# Minibinder variants against a HEPN domain-containing protein

The target was a HEPN domain-containing protein from Desulfovibrionaceae.

Target sequence: MNTVPALLVKAADSLRAARLLASEGHFDFAMSRAYFIMHYVAEAFLLTQKLDVHDPEGVVDAFGQRFAYTSVLPPVFHRWLVEAEGLRNKADFETDTGLTPEIVAEQIDRARAFMHLAREELSEATK

Starting minibinder: MLKLKEFPKDWLQILKFKGPDKVSKLAFDDDDTLEALIEKARRIDPSITREEAVEAIKEFAKELQ

Computed backbone of the complex, before any changes:
Amino acid sequence: MNTVPALLVKAADSLRAARLLASEGHFDFAMSRAYFIMHYVAEAFLLTQKLDVHDPEGVVDAFGQRFAYTSVLPPVFHRWLVEAEGLRNKADFETDTGLTPEIVAEQIDRARAFMHLAREELSEATK
Amino acid sequence: MLKLKEFPKDWLQILKFKGPDKVSKLAFDDDDTLEALIEKARRIDPSITREEAVEAIKEFAKELQ
């Protein structure tokens, strides 16, 4: 059974992996990991709503519906999640992705901010 | 000189959400968010020092209220 603390640990582990992959020039792999940081964070938010969703499309849609369109959280985080999911699809399934170090760095920065948001907003659920 | 209008709008939403009190604490409690904001500042002004970037970010947080 997934828990908020376990999801946030997995997000933190994914951040370390993304940084390592980017530092070694593996930008497609780093992009995929950067998306999954945000994915686990979004899952953690959804779990507080008793929603146990795991697929990328489902997580992105449910997060938008429950947290962004309602303005519970800044809408930018849903926009960032949507963009990252699209870039992850490109990274995982295309052989010539055009992903640059700069694009990946921005996505990692966004994922860090989203993870930090979760640490602040979900601190009660981490008990 | 880094100006508020030059800072990326998406990141300003995050800065506004945090508010000036939390932003002032970033130097002690949350290096990841502060580092990301400093990196944004450096992309706009590559010559900016860390201290200058931190001060600009703190001022932006106050201005966004």
């Amino acid at each position: 059974m997934n828990t908020v603390p376990a999801l946030l640990v997995k997000a933190a582990d994914s951040l370390r992996a993304a940084r390592l992959l980017a530092s070694e020039g593996h930008f497609d792999f780093a992009m995929s990991r950067a998306y999954f940081i945000m994915h686990y964070v979004a899952e953690a938010f959804l779990l507080t709503q008793k929603l146990d969703v795991h697929d990328p499309e489902g997580v992105v849609d449910a997060f938008g519906q429950r947290f962004a369109y309602t303005s519970v959280l800044p809408p930018v985080f849903h926009r960032w999640l949507v963009e990252a999911e699209g870039l992850r699809n490109k990274a995982d399934f295309e052989t010539d992705t055009g992903l640059t170090p700069e694009i990946v760095a921005e996505q990692i920065d966004r994922a860090r901010a989203f993870m930090h948001l979760a640490r602040e907003e979900l601190s009660e659920a981490t008990k | 000189m880094l100006k508020l209008k030059e800072f990326p709008k998406d990141w300003l939403q995050i800065l506004k959400f945090k508010g000036p009190d939390k932003v002032s604490k970033l130097a002690f409690d949350d290096d990841d968010t502060l580092e990301a904001l400093i990196e944004k500042a450096r992309r706009i002004d590559p010559s900016i020092t860390r201290e200058e970037a931190v001060e600009a970010i703190k001022e932006f947080a106050k201005e966004l209220q």

All structures and binding effects described here were computed, not measured.

## W11R

The mutation W11R, in the binder's first helix, was computed to be highly unfavorable. The tryptophan had rested against target W80, D109, R110 and A113 and hydrogen-bonded to E106. With arginine, no reliable pose emerged. A flexible positive side chain next to target R110 was probably a poor substitute for a broad ring. The starting design remained the incumbent, the best design so far.

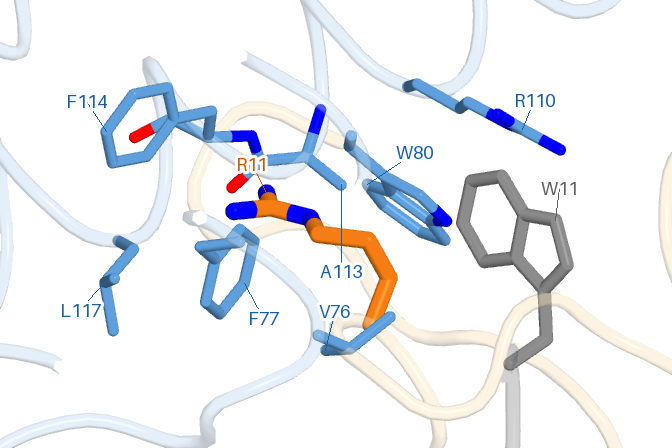
W11R overlaid on the earlier pose, with the old side chain gray, the new one orange and target residues, including W80, R110 and A113, blue. In every panel, a dashed line is a polar contact in that particular model; the text goes by what most predictions agree on, which may be fewer bonds.

## W11I/I14T

Predicted binding was sharply reduced by W11I/I14T. Binder I14, one helical turn from W11, had nestled against the hydrophobic target residues V76, F77 and W80. The variant shrank one side chain, made the other polar and could not be placed with confidence. Either mutation, or both, could have been responsible.

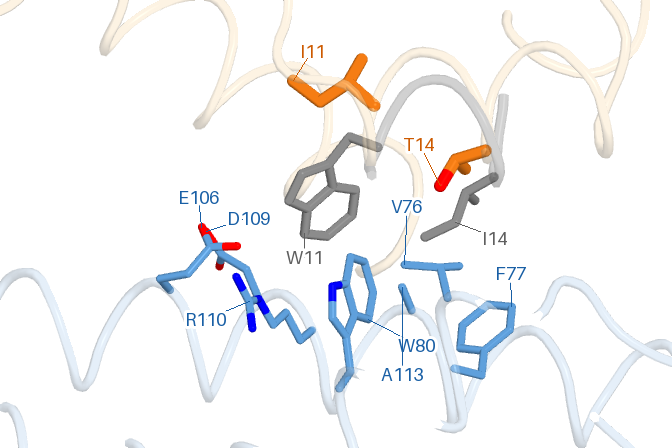
W11I/I14T overlaid on the earlier pose, near target V76, F77, W80 and A113.

## D30E

D30E, in a binder loop, came out behind in the prediction. The aspartate had only grazed target H116, and glutamate kept its charge while adding one carbon. Even so, the pose became uncertain, a result that so light a contact did not explain.

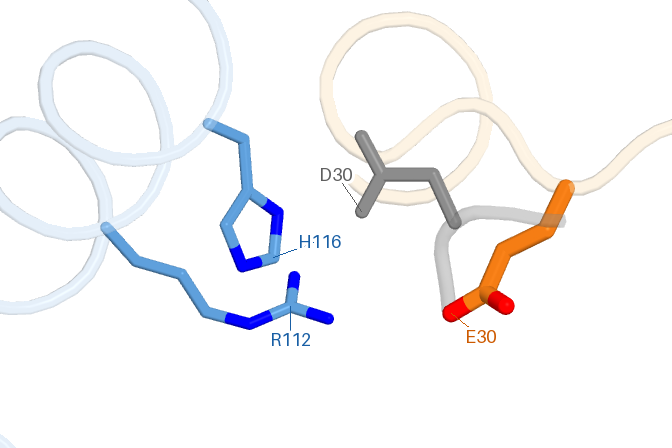
D30E with target R112 and H116.

## W11Y

W11Y was inferior by the score, though less severely than W11R. No dependable pose was found. Tyrosine's aromatic ring may have preserved some of tryptophan's fit against target W80 and R110, while being too small to cover the same surface.

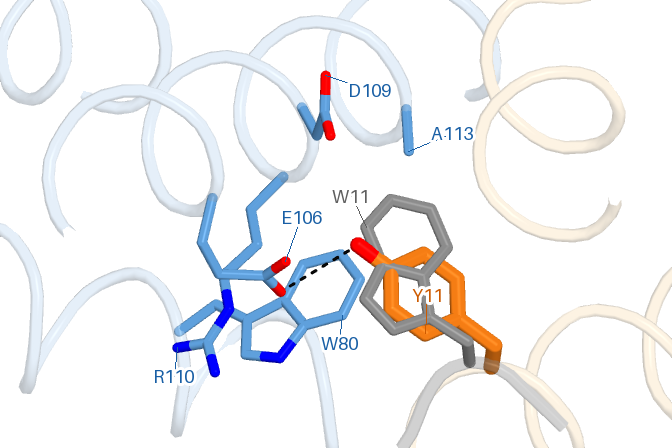
W11Y among target W80, E106, D109, R110 and A113.

## W11G/I14F

The pair W11G/I14F was predicted to be very harmful. Glycine removed the side chain that had spanned target W80 and the helix carrying A113, while phenylalanine added bulk where isoleucine had met V76 and F77. The binding mode was unresolved. A new ring at position 14 evidently did not make up for the one lost at 11, though its own effect was not isolated.

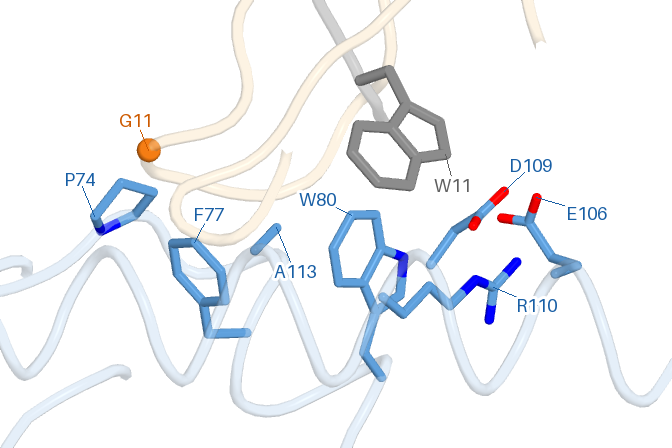
W11G overlaid on the earlier pose, near target F77, W80, R110 and A113.

## D32S

With D32S, in the binder's third helix, predicted binding was essentially unchanged. Aspartate had lain against target R112 in a salt bridge, whereas serine only brushed R112 and H116. Binder Q13 also lost its hydrogen bond to the backbone of target V76. Both interactions seemed dispensable in this setting, but the variant offered no gain and was not kept.

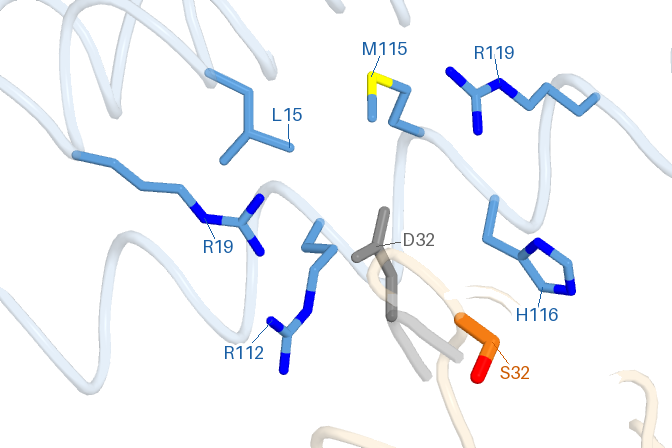
D32S with nearby target residues, including R112, H116 and R119.

## W11V

W11V came out far behind the incumbent in the prediction, with no trustworthy pose. Valine is hydrophobic but short, so it probably could not reach across target W80, R110 and A113. It also lacks a side-chain donor for the hydrogen bond to E106.

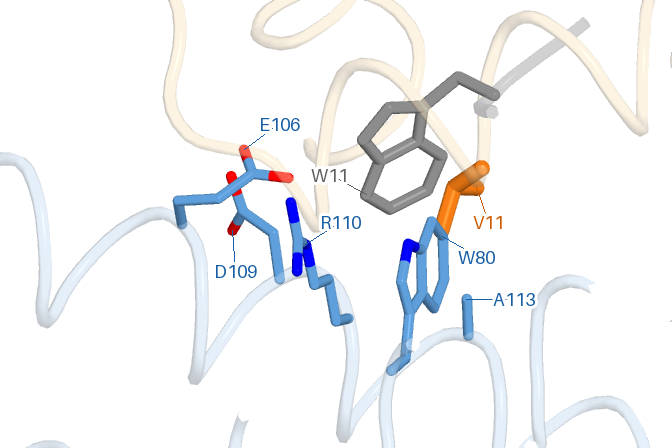
W11V overlaid on the earlier pose, with target W80, E106, D109, R110 and A113.

## I14A

I14A was computed to be strongly unfavorable. Trimming isoleucine to a methyl group removed most of the side chain that had met target V76, F77 and W80, and the binder no longer settled into a clear position. Since binder W11 was intact, this hydrophobic contact appeared to matter in its own right.

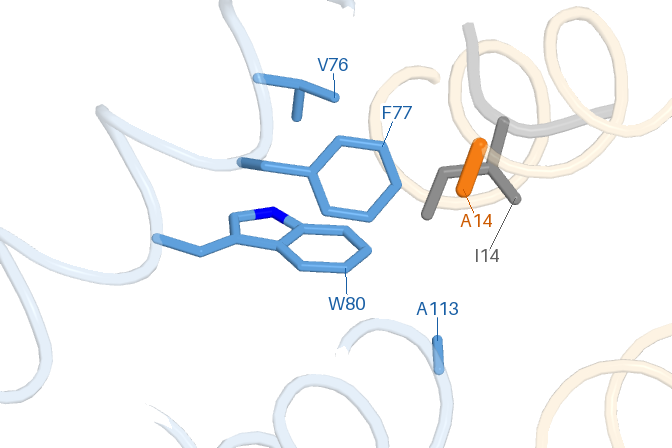
I14A facing target V76, F77, W80 and A113.

## D10L

Predicted binding was reduced by D10L. This first-helix aspartate had sat against target V76 and W80, forming a salt bridge with R79 and a hydrogen bond with W80. Leucine's side chain can make neither polar interaction, which plausibly explained the loss, although the variant's pose was too uncertain to show it.

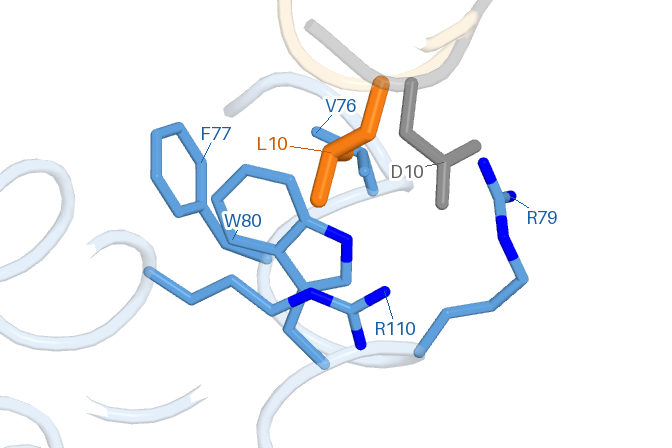
D10L overlaid on the earlier pose, near target V76, R79 and W80.

## T33L

Predicted binding was improved by T33L, in the third helix. Threonine had scarcely reached target A113 and H116, while leucine settled against both. The longer nonpolar side chain probably filled spare room along that target helix.

Elsewhere, binder K18 gained contact with target H116, and binder D32 formed a salt bridge with R119. Binder F17 lost contact with target L117, and binder E39 no longer sat close to the like charge of D109. This variant became the incumbent.

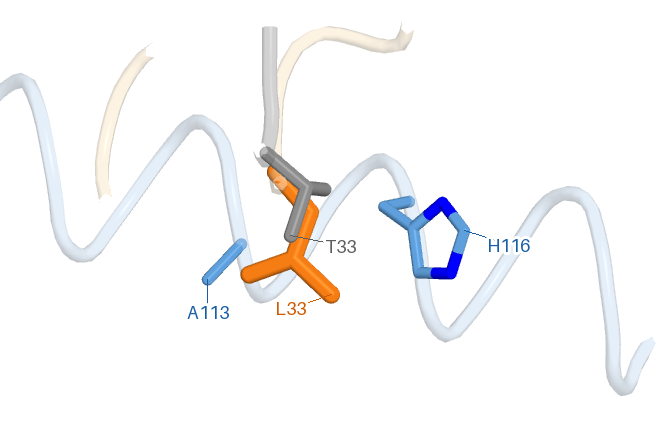
T33L beside target A113 and H116.

## K18G/L33I

K18G/L33I was inferior by the score to the new incumbent. In the first helix, lysine had leaned on target H116, hydrogen-bonded to it and formed a salt bridge with E120. Glycine made no lasting contact, whereas isoleucine at 33 still met A113 and H116.

Surrounding contacts shifted too: binder K22 gained a salt bridge with target E121, for example, while binder D32 lost its bridge to R119. Removing the lysine seemed the likelier cause, especially as glycine tends to weaken helices, but neither mutation was tested alone.

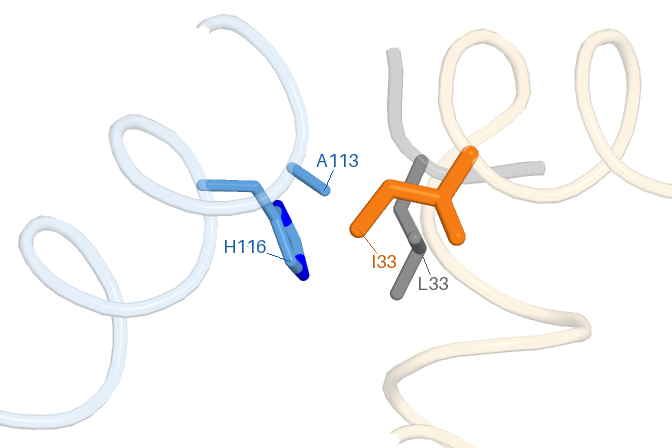
L33I beside target A113 and H116.

## A36Y

A36Y was predicted to be severely harmful. The small alanine in the third helix had fitted directly against target D109. With tyrosine, the complex could not be modelled confidently, suggesting that the two helices lay too close to admit a large ring.

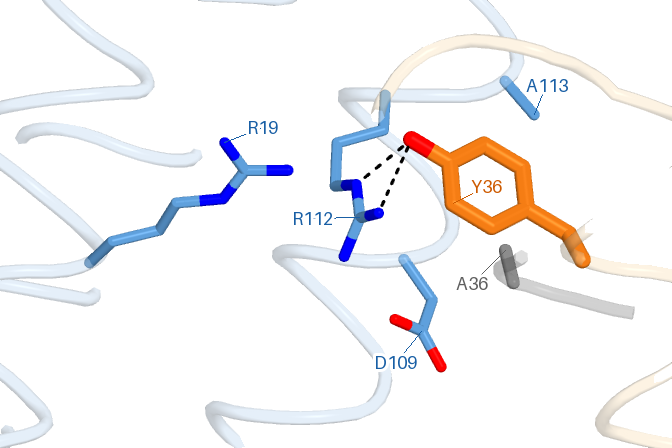
A36Y with target R19, D109, R112 and A113.

## W11R on the T33L background

Tried again with L33 present, W11R came out far behind in the prediction. The incumbent's tryptophan had the same target partners as before, W80, E106, D109, R110 and A113, and arginine again left the pose undetermined. The added packing at position 33 apparently could not cover for the missing ring.

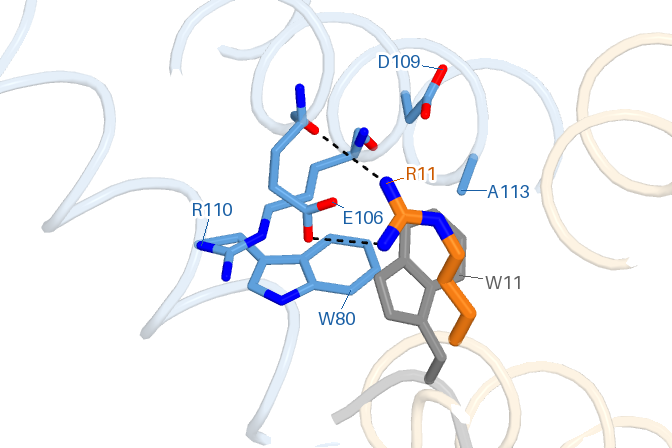
W11R among target W80, E106, D109, R110 and A113.

## L33K

L33K was computed to be very unfavorable, and no reliable pose was obtained. Leucine had given target A113 and H116 a nonpolar surface to rest on. Lysine had the length to reach them, but probably brought a charge into a partly buried spot near the target's arginines. L33 stayed.

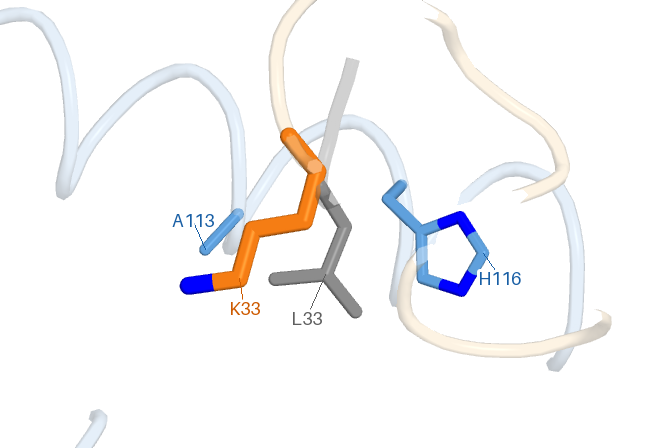
L33K overlaid on the earlier pose, with target A113 and H116.

## Q13E

Q13E, in the first helix, came out ahead in the prediction. The incumbent's glutamine had made only glancing contact with target V76 and R79. Glutamate lay against V76 and formed a salt bridge with R79. As the two side chains are nearly the same shape, the negative charge was the likely benefit. The incumbent now carried Q13E/T33L.

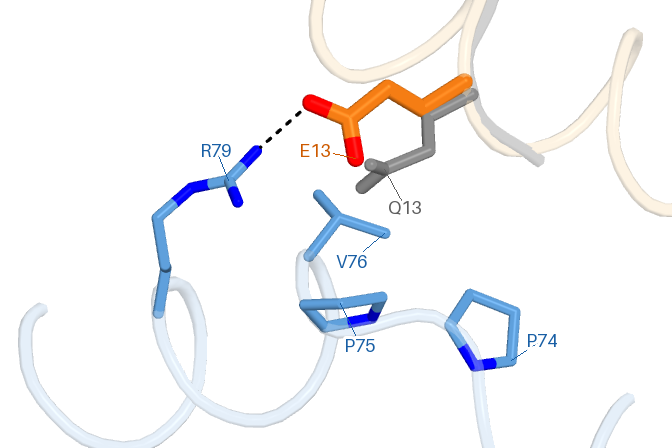
Q13E with target P74, P75, V76 and R79.

## E39N/K40E

The third-helix pair E39N/K40E greatly improved predicted binding. Binder E39 had only skimmed target D109, whereas the neutral asparagine fitted against it and made a hydrogen bond. Position 40 looked less comfortable: lysine's salt bridges with target E106 and D109 were gone, and the new glutamate sat near the like charge of E106.

Meanwhile, binder R43 gained contact with target E106 and a hydrogen bond to the backbone of A105, and binder W11 lost its hydrogen bond to E106. The new contacts of N39 and R43 may have outweighed the losses, but this variant alone could not divide the credit. Both mutations were carried forward.

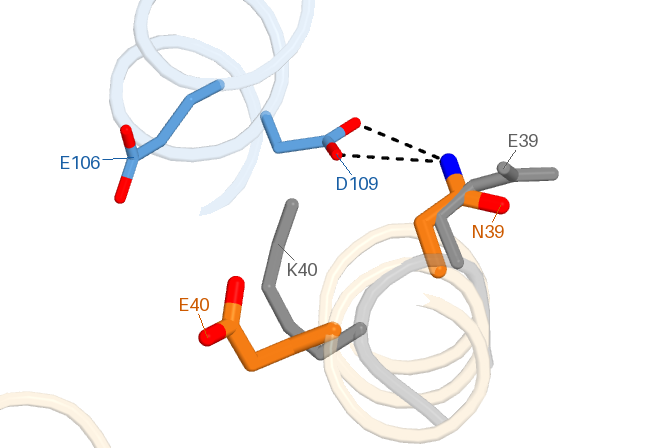
E39N/K40E opposite target E106 and D109.

## E13K

E13K was far inferior by the score and was not kept. The incumbent's glutamate had touched target P74 and V76, hydrogen-bonded to the V76 backbone and paired with R79. Lysine gave these up and put a positive charge beside that arginine. The predicted order at position 13, glutamate over glutamine over lysine, fitted a preference set by R79's charge.

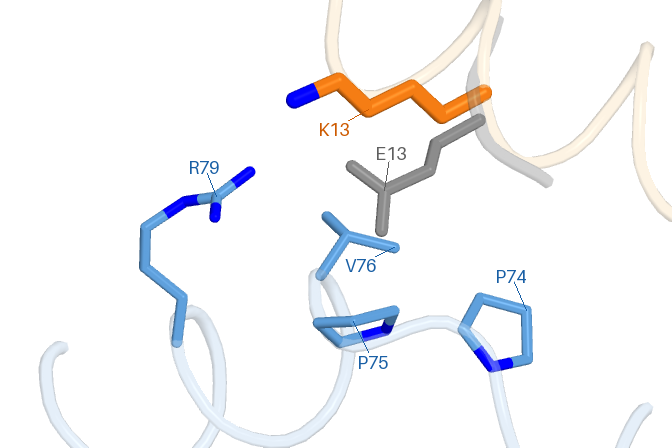
E13K with target P74, P75, V76 and R79.

## N39E

Restoring glutamate with N39E was predicted to be highly harmful, so N39 stayed. The snug contact and hydrogen bond with target D109 dwindled to a faint touch, probably because the two acids avoided each other. Binder D30 also lost its hydrogen bond to target H116. Because E40 remained, this variant isolated the value of N39 in that background, leaving open whether K40E itself helped.

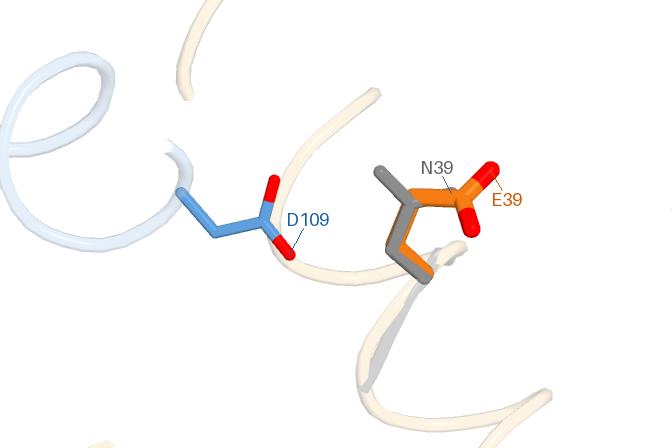
N39E opposite target D109.

## Q13E/T33L/E39N/K40E

The best design overall carried Q13E/T33L/E39N/K40E. It came out far ahead of the starting design in the prediction, with a confidently modelled interface.

Final sequence: MLKLKEFPKDWLEILKFKGPDKVSKLAFDDDDLLEALINEARRIDPSITREEAVEAIKEFAKELQ

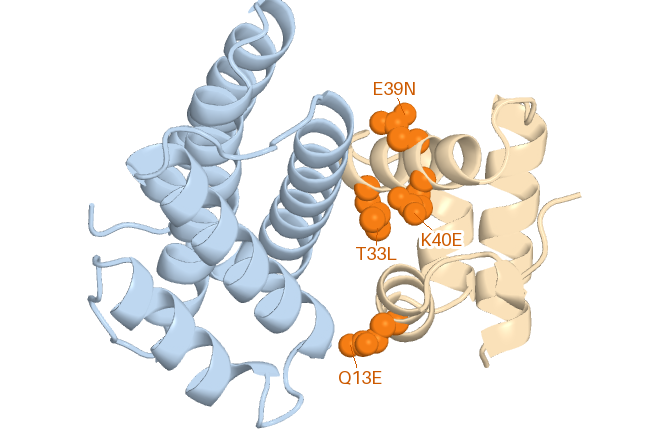
The whole final complex, with the target pale blue, the binder pale orange and the side chains that differ from the start as orange spheres.

## What this target wants from a binder

The predictions favored a hydrophobic center on the binder's first helix: tryptophan at 11 against target W80, R110 and A113, and isoleucine at 14 against V76, F77 and W80. Beside it, they favored acidic side chains at 10 and 13, both paired with target R79.

On the third helix, they favored leucine at 33 against target A113 and H116, a small residue at 36, and a neutral hydrogen-bonding asparagine at 39 facing D109. Lysine at 18, paired with target E120, may also be worth keeping. Position 32 tolerated serine despite the lost salt bridge, and the preferred residue at 40 remained unsettled.

By these predictions, the changes to avoid in the binder were replacing W11, even with tyrosine, shrinking I14, making position 10 nonpolar, putting a positive charge at 13 or 33, crowding position 36 and returning an acid to 39. Lengthening D30 to glutamate was disfavored too, for reasons the contacts did not reveal.